# Fitting a nanobody to a helix-turn-helix regulator

How can a binder cover oily side chains while accommodating the charged and polar groups beside them? That is the problem posed by this site on a helix-turn-helix transcriptional regulator from Eubacteriales. All structures and effects on binding described here come from a prediction model, not from laboratory tests.

Target sequence, possibly one domain of the protein: MRYYEKIREIREDRGYTQQQIADILCVGQRTYSDYESGKTRIPLESAMLLARFYNVSLDYLVGITECAYPYPKTK

Starting nanobody (VHH): QVQLQESGGGLVQAGGSLRLSCAASGNISSFVFIGWYRQAPGKEREFVAGILFELPREADSVKGRFTISRDNAKNTVYLQMNSLKPEDTAVYYCAALEPGQPDFYWGQGTQVTVSS

Residues are numbered sequentially along each chain, without an antibody numbering scheme. The target's helices supply nonpolar Ile24, Leu25, Leu49 and Phe53, along with Gln20, Asp23 and Arg52. Its loops add Gly15, Tyr16 and Cys26. Both chains have a Phe53.

The nanobody meets this surface with its framework and its binding loops, CDR1 to CDR3. Each design makes one edit to the current lead, which is initially the starting nanobody.

## Phe53Thr

Problem: What happens when the binder's Phe53, in CDR2, becomes a small, polar threonine?

Solution: Phe53Thr ranks lower and is dropped. The original ring packs against target Arg52 and Phe53, whereas threonine only grazes Arg52. The neighboring salt bridge from binder Glu54 to target Arg52 also disappears. Threonine probably offers too little nonpolar surface to replace the ring.

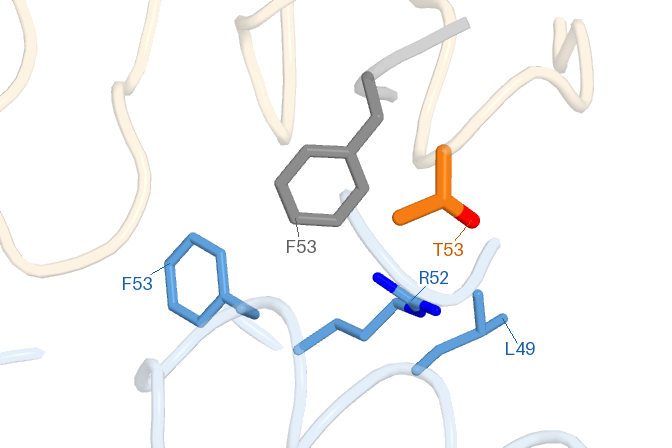
Phe53Thr near target Leu49, Arg52 and Phe53, with the old side chain gray, the new one orange and target residues blue. Here and below, any dashes link polar atoms that lie close in one sampled model; only those that persist from model to model count as bonds in the text.

## Phe53His

Problem: How does histidine fare at the same binder position?

Solution: The calculation disfavors Phe53His, so the lead stands. No reliable pose emerges to compare with phenylalanine's packing on target Arg52 and Phe53. Histidine is aromatic but smaller and more polar, which suggests that a flat ring alone is insufficient.

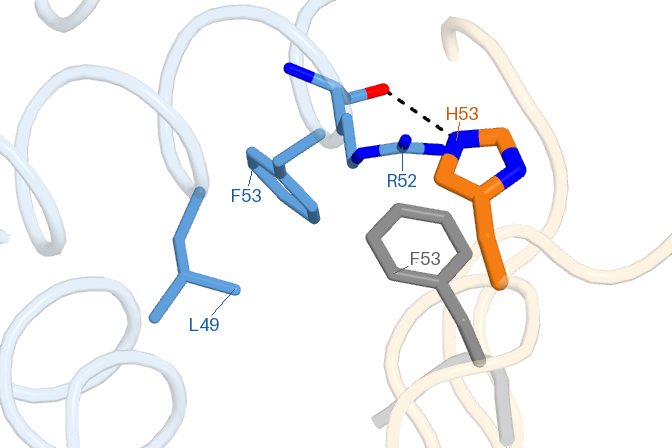
Phe53His beside target Leu49, Arg52 and Phe53.

## Phe53Pro

Problem: What does proline do in place of binder Phe53?

Solution: Phe53Pro ranks below the lead and is set aside. The model cannot place this binder with confidence. Proline likely lacks the reach to cover target Arg52 and Phe53, and its constrained backbone may also reshape CDR2.

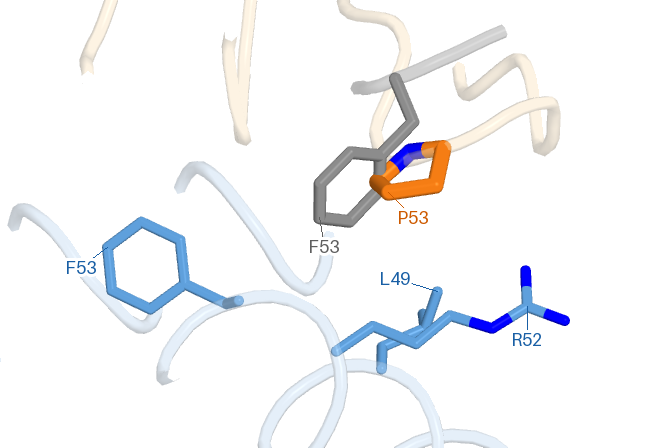
Phe53Pro with target Leu49, Arg52 and Phe53.

## Pro102Leu

Problem: How does the design respond to leucine at the binder's Pro102, in CDR3?

Solution: Pro102Leu is strongly disfavored and is discarded. Proline rests against target Gly15 and Tyr16, while its backbone hydrogen-bonds to target Gln20. With leucine, the pose is uncertain. Proline's compact, rigid ring may hold the loop in the shape these contacts require.

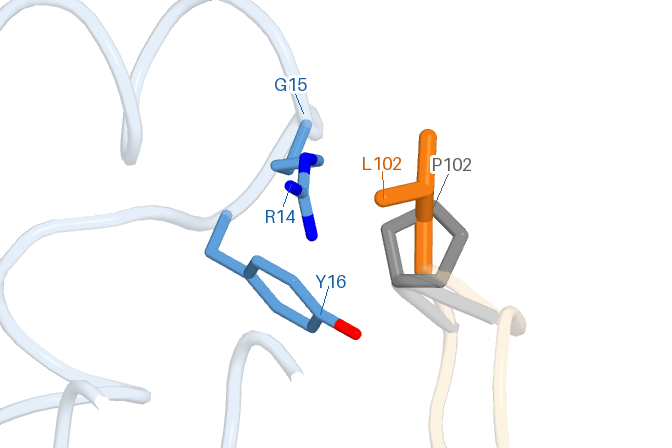
Pro102Leu, laid onto the earlier design's pose, near target Arg14, Gly15 and Tyr16.

## Gly100Arg

Problem: What follows when binder Gly100, in CDR3, gains arginine's long, charged side chain?

Solution: Gly100Arg ranks higher and becomes the current lead. Glycine only brushes target Tyr16, and arginine lightly touches both Tyr16 and Asn55 of the target. Elsewhere, binder Phe33 now packs on target Ile24. The benefit may come from a shift in how the loops sit, since arginine's own contacts explain little.

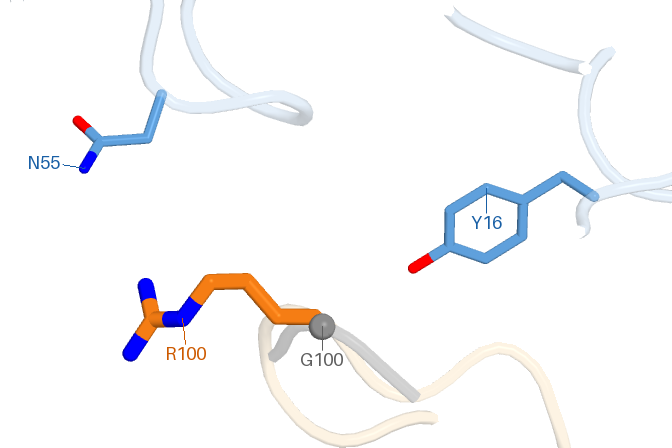
Gly100Arg near target Tyr16 and Asn55.

## Arg57Met

Problem: What is the effect of methionine at the binder's Arg57, in CDR2?

Solution: Arg57Met ranks far lower, leaving the lead unchanged. Arginine hydrogen-bonds to the backbone of target Leu25 and packs on target Cys26, but the methionine design has no dependable pose. Methionine is also long and flexible, so the missing charged tip is a plausible cause.

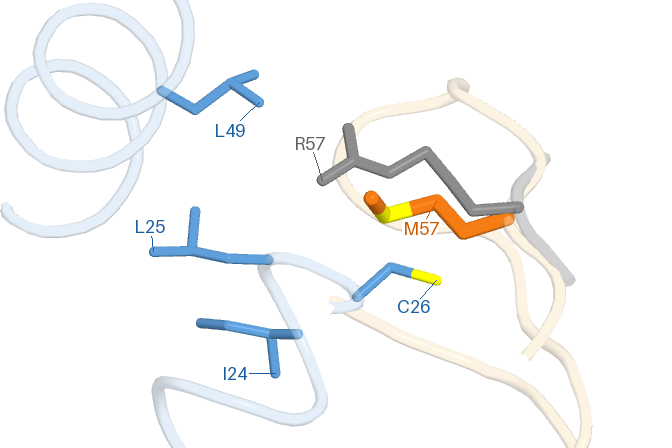
Arg57Met, overlaid on the earlier design's pose, with target Ile24, Leu25, Cys26 and Leu49.

## Val32Ile

Problem: How does an extra carbon at binder Val32, in CDR1, affect the design?

Solution: The calculation strongly disfavors Val32Ile, and valine stays. Valine packs on target Phe53, whereas isoleucine leaves the binder's placement unresolved. Both are branched and nonpolar, so the likely difficulty is limited space beside the target's ring.

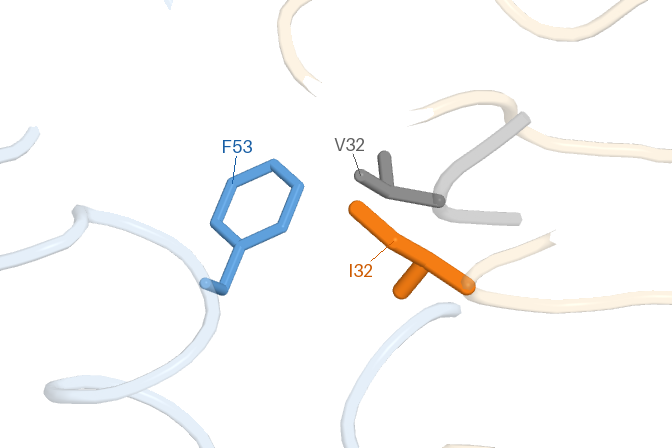
Val32Ile next to target Phe53.

## Arg57Leu

Problem: How does branched, nonpolar leucine compare with the binder's Arg57?

Solution: Arg57Leu falls far below the lead and is not kept. No trustworthy pose replaces the one in which arginine meets target Cys26 and the Leu25 backbone. As with methionine, an uncharged, oily side chain seems poorly suited to this spot.

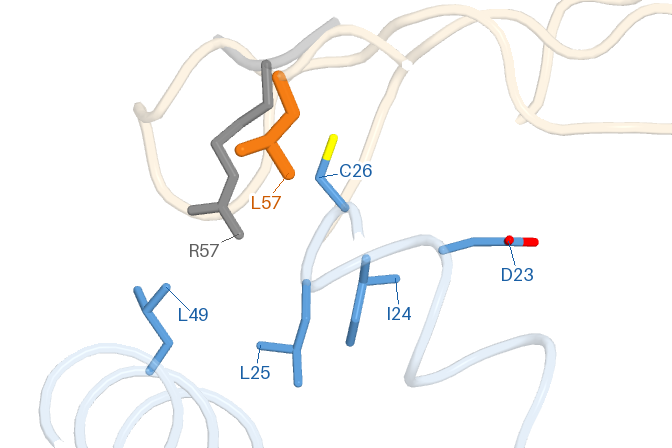
Arg57Leu, placed on the earlier design's pose, near target Asp23, Ile24, Leu25, Cys26 and Leu49.

## Phe53Tyr

Problem: What does adding a hydroxyl to the binder's Phe53 do?

Solution: Phe53Tyr ranks much lower, so phenylalanine remains. Although tyrosine retains the ring that packs on target Arg52 and Phe53, the model finds no convincing arrangement. The hydroxyl may crowd the interface or be buried without a partner. Together with threonine, histidine and proline, this suggests a need for phenylalanine's particular size and nonpolar character.

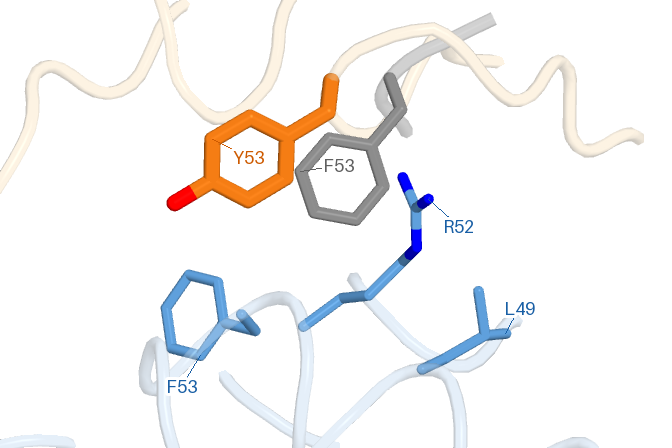
Phe53Tyr alongside target Leu49, Arg52 and Phe53.

## Phe33Trp

Problem: What happens when binder Phe33, in CDR1, grows into tryptophan?

Solution: Phe33Trp is favored by the calculation and joins Gly100Arg in the current lead. Both rings pack on target Ile24. Binder Phe53 gains packing on target Leu49, while binder Leu97 loses its contact with target Tyr16. The broader ring may cover Ile24 more fully and settle neighboring residues against the nonpolar patch.

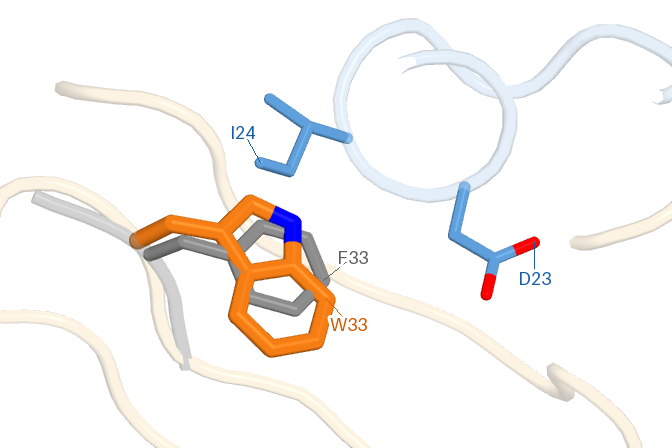
Phe33Trp near target Asp23 and Ile24.

## Arg57Lys

Problem: How does lysine perform in place of binder Arg57?

Solution: Arg57Lys ranks about level with the lead, which keeps arginine. Lysine still packs on target Cys26 but lacks the hydrogen bond to the target's Leu25 backbone. That bond therefore looks dispensable. Given methionine and leucine, a long, positively charged side chain seems to matter more, perhaps because backbone carbonyls near a helix end suit a positive neighbor.

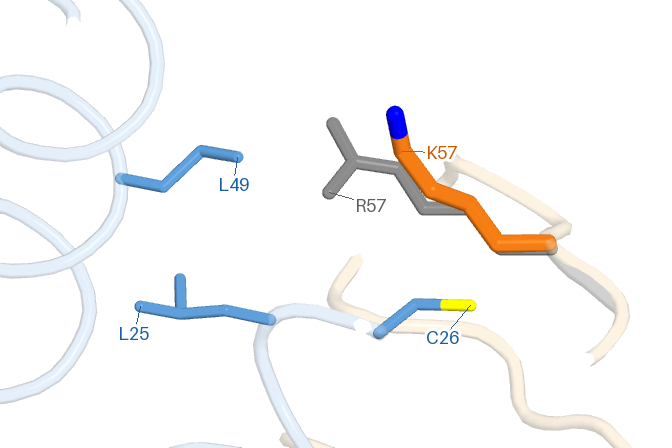
Arg57Lys with target Leu25, Cys26 and Leu49.

## Leu52Asp

Problem: What results from aspartate at the binder's Leu52, in CDR2?

Solution: Leu52Asp is heavily disfavored and goes no further. Leucine lies against target Ile24 and Leu49, while the aspartate design cannot be positioned reliably. Burying a negative charge against these hydrocarbon side chains would probably cost it its surrounding water with little in return.

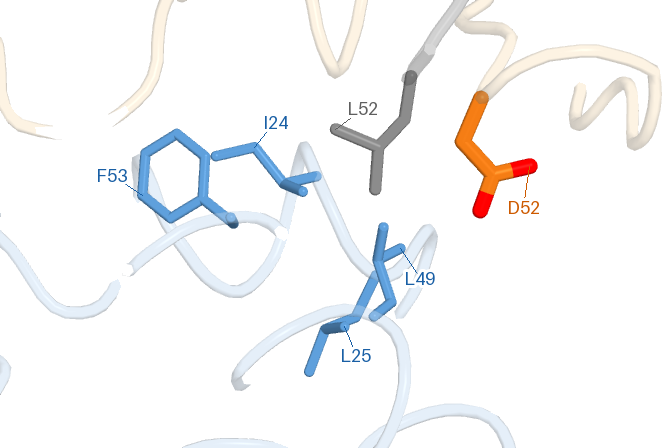
Leu52Asp near target Ile24, Leu25, Leu49 and Phe53.

## Arg57Tyr

Problem: How does aromatic tyrosine fare at binder position 57?

Solution: Arg57Tyr ranks far lower, and the lead holds. Arginine's contacts with target Leu25 and Cys26 give way to an uncertain pose. Tyrosine can donate a hydrogen bond, but it is neutral and stiff. Among the side chains tried here, only positive ones preserve the ranking, which supports a role for charge.

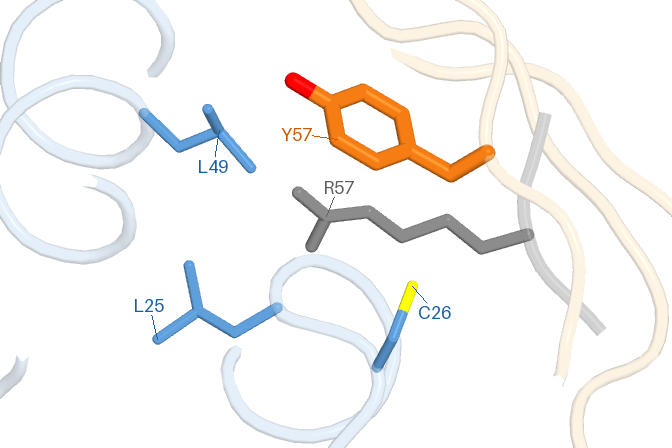
Arg57Tyr beside target Leu25, Cys26 and Leu49.

## Leu55Phe

Problem: What changes when binder Leu55, in CDR2, becomes phenylalanine?

Solution: Leu55Phe leaves the ranking essentially unchanged and is not adopted. Either side chain packs on target Leu49. The position appears to have room for different nonpolar shapes, with no evident reward for the larger one.

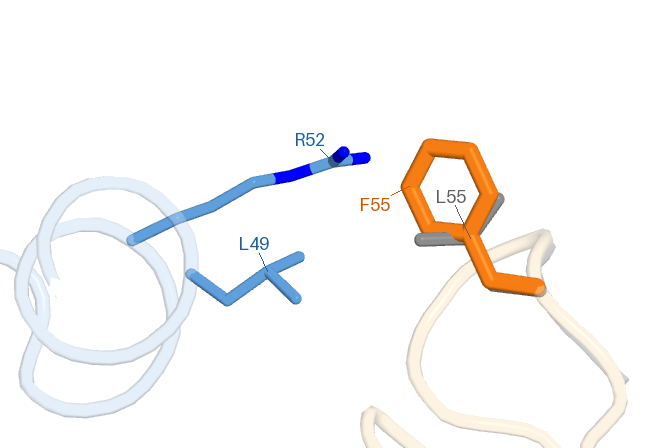
Leu55Phe near target Leu49 and Arg52.

## Phe104Pro

Problem: What does proline do at the binder's Phe104, in CDR3?

Solution: Phe104Pro roughly ties with the lead, so it is not carried forward. Phenylalanine packs on target Gln20, which proline only skims. Binder Trp33 gains packing on target Asp23, and binder Pro102 on target Gly15. Meanwhile, binder Phe53 and Leu55 lose target Leu49, and binder Leu97 loses target Phe53. These gains and losses may offset each other.

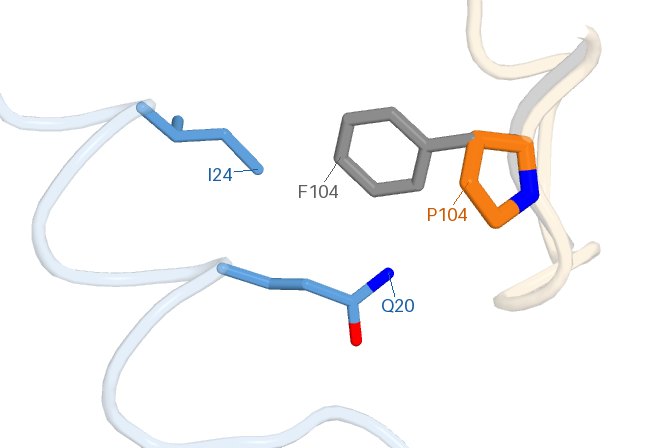
Phe104Pro with target Gln20 and Ile24.

## Gln101Gly

Problem: What follows from removing the side chain of binder Gln101, in CDR3?

Solution: Gln101Gly ranks higher and becomes the current lead. Both glutamine and glycine make only glancing contact with target Tyr16, but neighboring binder Pro102 regains the packing on target Gly15 that it had at the start. Glycine's flexibility may let the loop settle closer to the target.

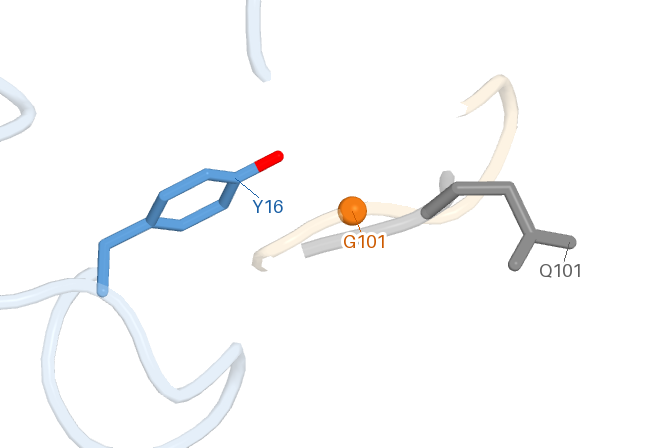
Gln101Gly near target Tyr16.

## Glu54Asp

Problem: How does shortening binder Glu54, in CDR2, to aspartate affect the design?

Solution: The calculation is about indifferent to Glu54Asp, and the lead retains glutamate. Glutamate forms a salt bridge with target Arg52, whereas aspartate makes no consistent target contact. The bridge apparently contributes little, perhaps because water competes for both charges.

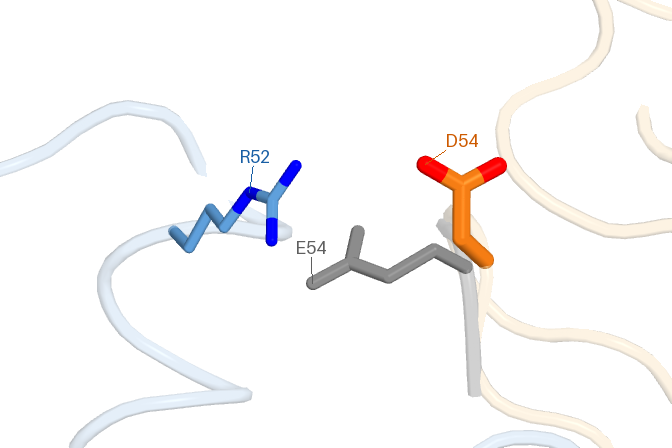
Glu54Asp beside target Arg52.

## The resulting nanobody

The best design overall is Phe33Trp/Gly100Arg/Gln101Gly. It ranks far higher than the starting nanobody, and its interface is predicted with confidence.

Final sequence: QVQLQESGGGLVQAGGSLRLSCAASGNISSFVWIGWYRQAPGKEREFVAGILFELPREADSVKGRFTISRDNAKNTVYLQMNSLKPEDTAVYYCAALEPRGPDFYWGQGTQVTVSS

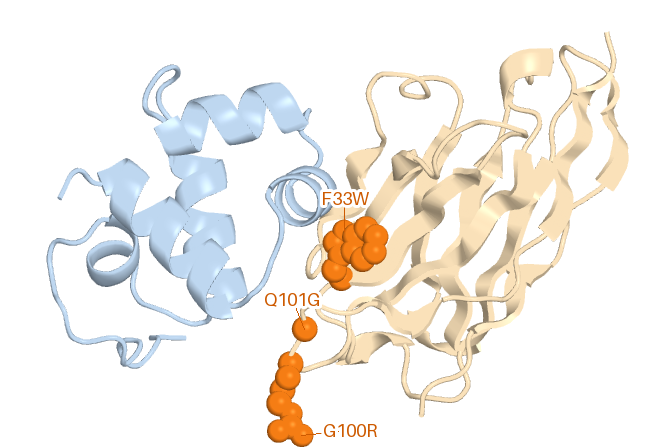
The whole final complex, with the target pale blue, the binder pale orange and side chains that differ from the start shown as orange spheres.

## What this target wants from a binder

The predictions favor closely fitted nonpolar side chains over target Ile24, Leu49 and Phe53. On the binder, that means a small valine at 32, a broad tryptophan at 33, leucine at 52 and phenylalanine at 53. Position 55 accepts leucine or phenylalanine. Binder Leu97 also packs on target Phe53, and framework Tyr37 and Phe47 meet target Asp23, but these positions are untested.

Near target Leu25 and Cys26, the calculation favors arginine or lysine at binder position 57. In CDR3 it favors Arg100, Gly101 and Pro102, with the proline contacting target Gly15, Tyr16 and Gln20. The binder's Glu54 salt bridge and Phe104 ring appear less important.

The predictions argue against extra bulk at binder position 32, a negative charge at 52, smaller or more polar residues at 53, neutral residues at 57 and leucine in place of Pro102.